Side-chain replacements in a nanobody against an ATP synthase subunit domain

The target was the ATP synthase F1 complex delta/epsilon subunit N-terminal domain-containing protein from the Patescibacteria group.

Target sequence: MAVQNTFHLVVASVGEKRFDGPAVSVTFPGTDGELTVLAHHEPFVTTLKAGTITIRGGEDGAKNIPIEGGVLEVSGNRAVVLL

Starting nanobody, numbered sequentially along the chain: QVQLQESGGGLVQPGGSLRLSCAASGRFDRDSLPSWFRQAPGKEREFVAVASYIFNTTFYADSVQGRFTVSRDDAKNTVYLQMNSLKPEDTAVYYCAIWNRERSPSGDTYWGQGTQVTVSS

Predicted structure:
């Protein structure tokens, strides 16, 4: 079991958290193109388009969350998505 | 626990303006992420605008860029959405949403009940 460099990801919509936990890497469908976030990524905020959030390094292998759009903010070794 | 109350919706003619307010019952965290979303009849909810406290900046959906402005008044715990040059396709229920970090990286997300905006001739 390798110790992995992780960051905290929250994906939330009305009345629920679709994901809340550690991730090694996450790929987002950004409006300016697909982007991948790793631990300690430089801070940024962007909008998301319809597509799939792919979460890697969680307990169940890759997790896919389909979305219709939203906003992503990355800072402080944390990523927050509001859908 | 934070409660959100939207207000300022209504009926307006095309080309008109409305200012929506989202009043919070508690304080916003310094790293909160207040946002506006909308849902038109028969459509999925869509992102409209966000005011990032961390970056002290704002982002907008392409469909409203240049017409809508999000702002906040920290003394009143209120977020605003100024909507100008309104079009019939802006007709929707508008929701305020805020993610607060609280005391954990998980944080909490709060949503208002929505305010109706109708743009019709």
């Amino acid at each position: 079991m390798a110790v992995q460099n992780t960051f905290h990801l929250v994906v939330a919509s009305v009345g629920e958290k679709r994901f809340d936990g550690p991730a090694v890497s996450v790929t987002f469908p950004g409006t300016d193109g697909e982007l991948t976030v790793l631990a300690h990524h430089e801070p940024f905020v962007t909008t998301l388009k319809a597509g799939t959030i792919t979460i890697r390094g969680g307990e169940d292998g890759a997790k896919n969350i389909p979305i219709e759009g939203g906003v992503l903010e990355v800072s402080g070794n944390r990523a927050v998505v509001l859908l | 626990q934070v409660q959100l109350q939207e207000s300022g919706g209504g009926l307006v003619q095309p080309g008109g303006s409305l200012r929506l307010s989202c009043a919070a019952s508690g304080r916003f965290d310094r790293d909160s992420l207040p946002s506006w979303f909308r849902q038109a009849p028969g459509k999925e909810r869509e992102f409209v605008a966000v005011a990032s406290y961390i970056f002290n900046t704002t982002f907008y959906a392409d469909s409203v860029q240049g017409r809508f402005t999000v702002s906040r008044d920290d003394a009143k715990n209120t977020v605003y959405l100024q909507m100008n040059s309104l079009k019939p396709e802006d007709t929707a229920v508008y929701y305020c949403a805020i993610w607060n970090r609280e005391r954990s990286p998980s944080g909490d997300t709060y949503w208002g009940q929505g305010t109706q905006v109708t743009v019709s001739s």

All structures here were computed, so every effect on binding is a prediction rather than a measurement.

The first design made W99V and R101Y in the binder's CDR3. W99 had packed on target R78, V80 and L82, while R101 lay near R78. Modeling suggested that the binder gained affinity, and this design became the template, the basis for further replacements. V99 still met V80 and L82, and Y101 packed on R78 and V80 and hydrogen-bonded to target E73. Exchanging a repulsion between arginines for these contacts probably helped, though neither replacement was tested alone.

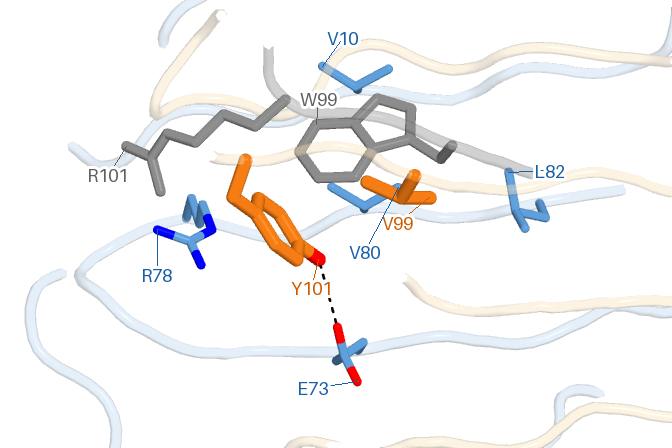
W99V and R101Y near target E73, R78, V80 and L82, with old side chains gray, new ones orange and target residues blue. In every panel, a dashed line is a polar contact in that particular model; some don't hold up in repeat predictions, and the text doesn't count them.

Next came F55S in CDR2, where phenylalanine covered target P43, F44, V45 and E73, and V99I, over target V80 and L82. The predicted result was much worse. I99 kept both partners, but S55 only grazed V45, suggesting that serine left a hydrophobic patch uncovered.

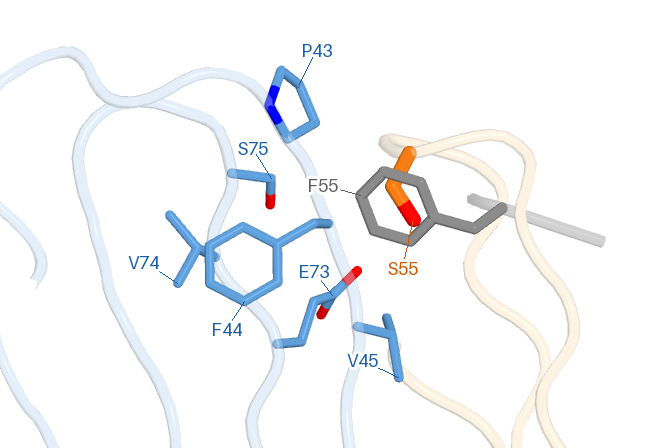
F55S beside target P43, F44, V45 and E73.

F55L changed the same phenylalanine, together with R103Q and G107S in CDR3. R103 had no lasting contact, and G107 skimmed target V10 and V80. With these applied, predicted binding was enhanced, and the design became the template. L55 still covered target P43, F44 and V45, so an aromatic ring seemed unnecessary there. Q103 and S107 made only faint contacts, leaving the source of the gain unclear.

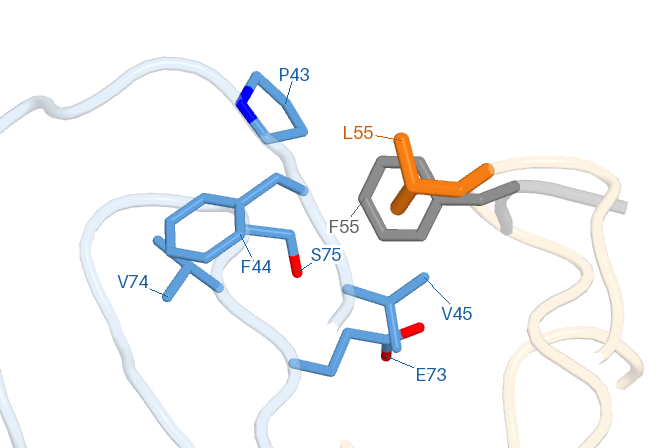
F55L beside target P43, F44, V45 and E73.

Another design combined S35N in CDR1 with A97P and Y101F in CDR3. S35 and A97 lay at the fringe of target L82, whereas Y101 hydrogen-bonded to E73 and the R78 backbone and packed on R78 and V80. This binder was expected to hold the target far more loosely. No reliable complex emerged. Phenylalanine lacks the hydroxyl for E73, but proline could also have distorted the base of the loop.

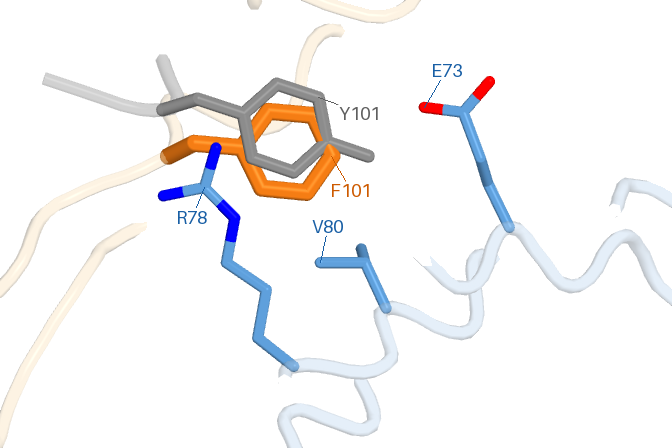
Y101F laid onto the template's pose, near target E73, R78 and V80.

S35L and Y101D revisited two of those positions, joined by T109Y in CDR3, where threonine packed on target A12 and L82. The prediction flagged a large affinity loss. The binder found no convincing placement. Aspartate may have been repelled by target E73, and the two bulkier residues may have crowded the interface.

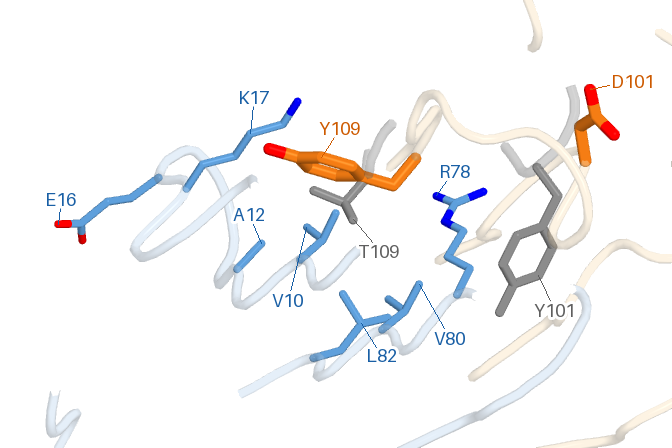
T109Y and Y101D with target A12, R78, V80 and L82.

Y101D was then combined with T109N and with L33E in CDR1, whose leucine rested on target E73. Modeling suggested that the binder lost much of its affinity. Its position was again unresolved, but two new carboxylates near E73 offered a plausible cause.

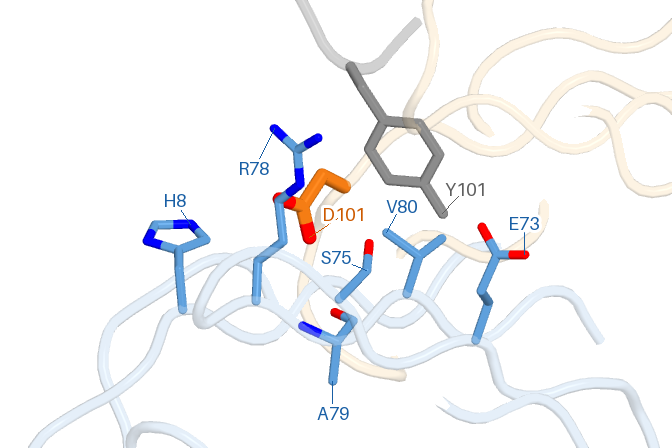
Y101D laid onto the template's pose, near target E73, R78 and V80.

V99N, Y101H and S107Y altered the CDR3 valine and tyrosine that shared target V80, and a serine that brushed V10, K17, R78 and V80. The computed verdict was far worse. N99 lost L82, and H101 kept only R78. Y107 gained packing on V10 and R78 and a backbone hydrogen bond to K17, which apparently could not offset poorer coverage of the hydrophobic strand.

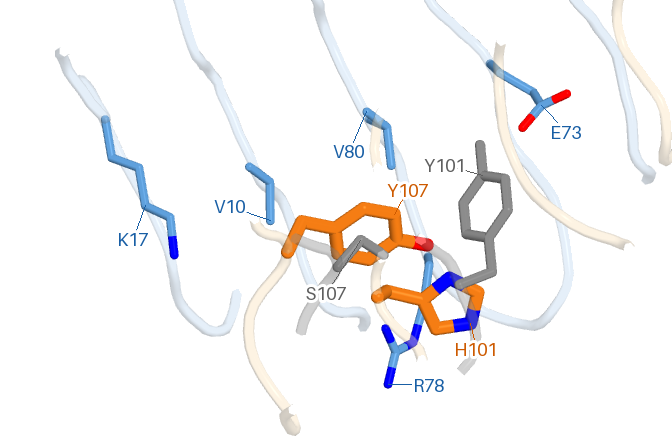
Y101H and S107Y among target V10, K17, E73, R78 and V80.

L55W and F59S in CDR2 came with S106R in CDR3. L55 had covered target P43 to V45, F59 had covered V45 to T47, and S106 had touched H8 and hydrogen-bonded to D20. With these applied, binding was presumably greatly reduced. The model settled on no dependable pose. Tryptophan may have been too large, or the loss of the F59 ring too costly.

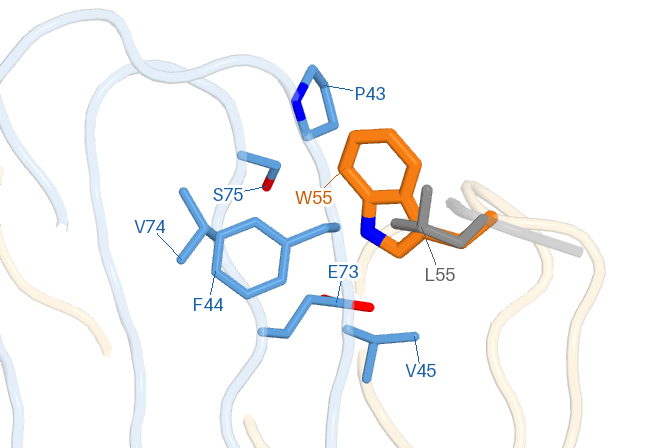
L55W laid onto the template's pose, beside target P43, F44 and V45.

I54Y and T57Y in CDR2 and Y101W introduced larger aromatic groups. I54 had packed on target E73 and S75, T57 had grazed V45, and Y101 had bridged E73, R78 and V80. Much looser binding was predicted. Y57 packed on V45 and W101 reached target H8 and V10, but both Y54 and W101 lost E73. Extra bulk seemed a poor substitute for that fit.

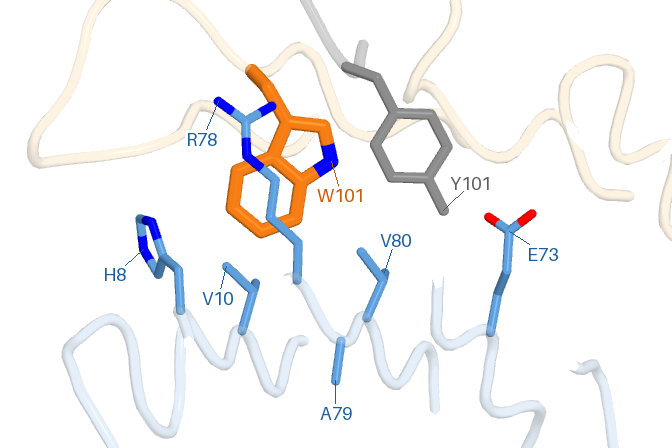
Y101W among target H8, V10, E73, R78 and V80.

I54V and F59L shrank the residues on target E73 and S75 and on V45 to T47, while T109R placed a charge over target A12 and L82. The model flagged an affinity loss. V54 and L59 kept their partners, but R109 made no stable contact and binder Y101 lost its hydrogen bonds. Arginine probably suited that nonpolar spot badly.

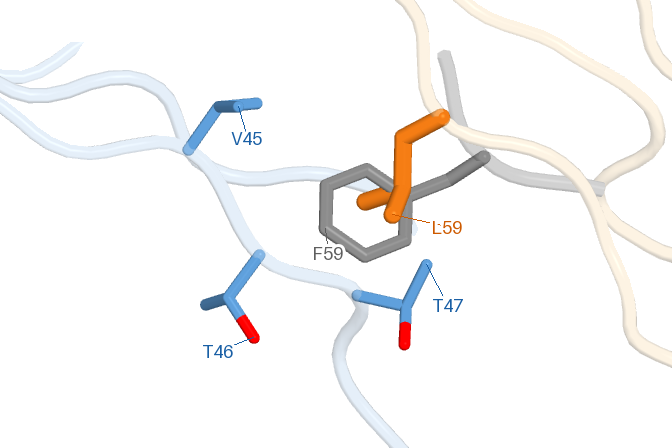
F59L over target V45, T46 and T47.

T109R returned with L33T and I54T, which replaced two aliphatic residues resting on target E73. Modeling suggested a steep fall in affinity. No trustworthy arrangement was found, perhaps because nonpolar packing was weakened at two sites at once.

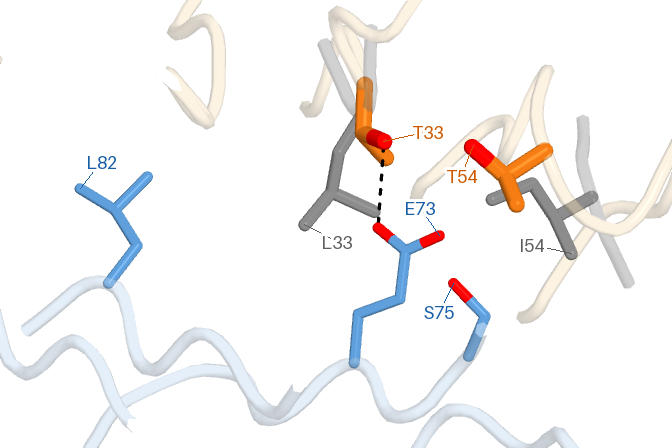
I54T and L33T near target E73, S75 and L82.

I54V was next paired with V99F, over target V80 and L82, and Y101F, at the tyrosine bonded to E73. The predicted outcome was worse. F99 added target V10, and F101 still packed on R78 and V80, but its hydrogen bonds were gone and V54 hardly reached E73 or S75. The ring alone did not appear to do all of tyrosine's work.

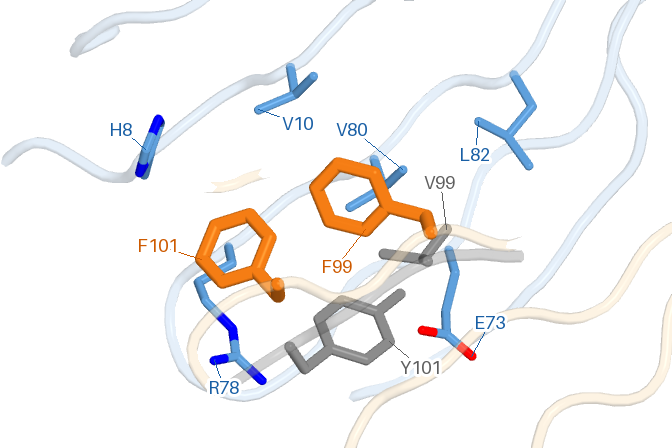
Y101F and V99F among target V10, E73, R78, V80 and L82.

Another design joined I54V, beside target E73 and S75, to E102P, at a CDR3 position with no persistent contact. With both applied, predicted binding was reduced. V54 kept only S75, P102 found no partner, and binder Y101 lost its backbone bond to target R78. Every design containing V54 had fared worse, hinting that isoleucine's extra carbon mattered, though it was never changed alone.

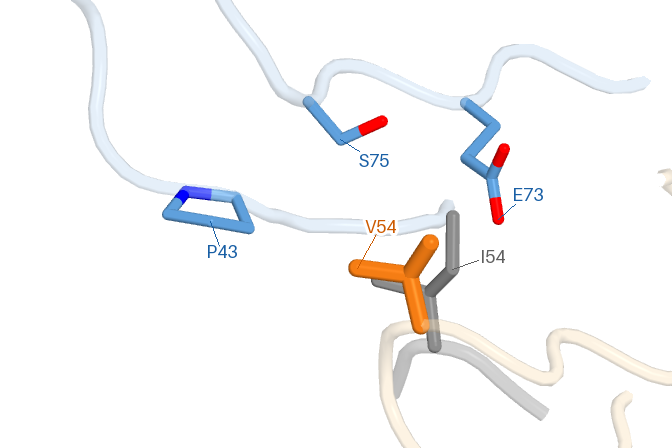
I54V near target P43, E73 and S75.

V50T in CDR2, where valine packed on target V71, accompanied Y101N and T109P, which replaced the residues on target E73, R78 and V80 and on A12 and L82. This binder was expected to bind more loosely. T50 and P109 preserved their packing, but N101 merely brushed R78, making the missing tyrosine the likeliest cause.

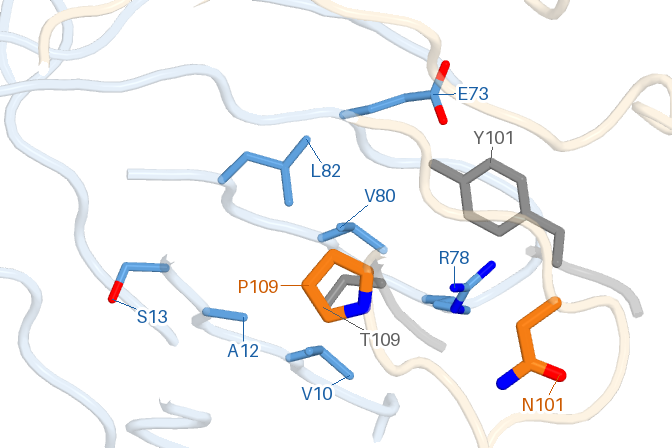
Y101N and T109P with target A12, E73, R78, V80 and L82.

E102P was tried again, with S106P and D108E in CDR3. E102 had no regular partner, S106 met target H8 and D20, and D108 skimmed K17. The prediction flagged an affinity gain, and this design became the template. The P102 backbone hydrogen-bonded to target R78 as Y101 gave up its own such bond, P106 packed on H8 and D20, and E108 had no steady partner. The prolines may have stiffened the loop in a favorable shape, although P102 had not sufficed alongside V54.

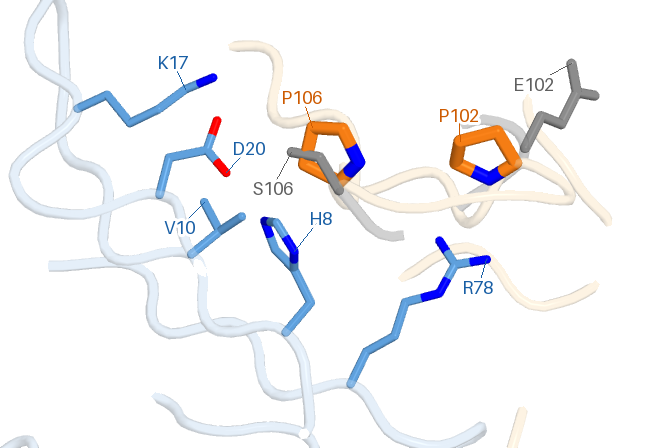
S106P and E102P near target H8, D20 and R78.

V99K, P102D and P105N replaced the CDR3 valine on target V80 and L82, the proline bonded to R78, and a proline packed on H8 and R78. Modeling suggested that the binder lost a great deal of affinity. The pose shifted, K99 kept only V80, D102 and N105 lost their contacts, and binder Y101 no longer bonded to target E73. A charge on a hydrophobic surface and a more flexible loop could both have contributed.

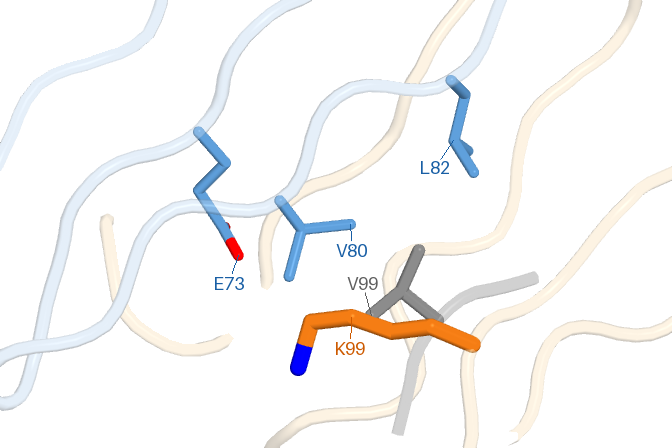
V99K near target E73, V80 and L82.

The best design overall carried F55L, W99V, R101Y, E102P, R103Q, S106P, G107S and D108E. It was predicted to bind far better than the starting nanobody, with moderate confidence in the modeled interface.

Final sequence: QVQLQESGGGLVQPGGSLRLSCAASGRFDRDSLPSWFRQAPGKEREFVAVASYILNTTFYADSVQGRFTVSRDDAKNTVYLQMNSLKPEDTAVYYCAIVNYPQSPPSETYWGQGTQVTVSS

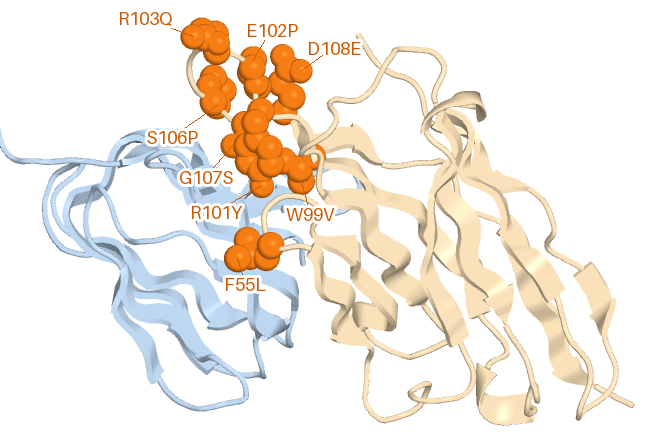
The final complex, with the target pale blue, the binder pale orange and side chains that differ from the start as orange spheres.

The predictions favored close nonpolar coverage of the target's strands, with a few well-placed hydrogen bonds. On the binder, they favored tyrosine at 101 to span target E73, R78 and V80, valine at 99 over V80 and L82, leucine at 55 over P43 to V45, isoleucine at 54, and a compact, uncharged residue at 109 over A12 and L82. A proline-rich CDR3 suited the surface around target H8, D20 and R78. Binder L33, V50, S52 and F59 and framework residues F37, E44, R45, F47 and W111 completed the interface. The predictions disfavored positive charge facing target R78, new acids near E73, polar or charged groups on the hydrophobic patches, and extra aromatic bulk. Because replacements always came in groups, each preference remained an inference.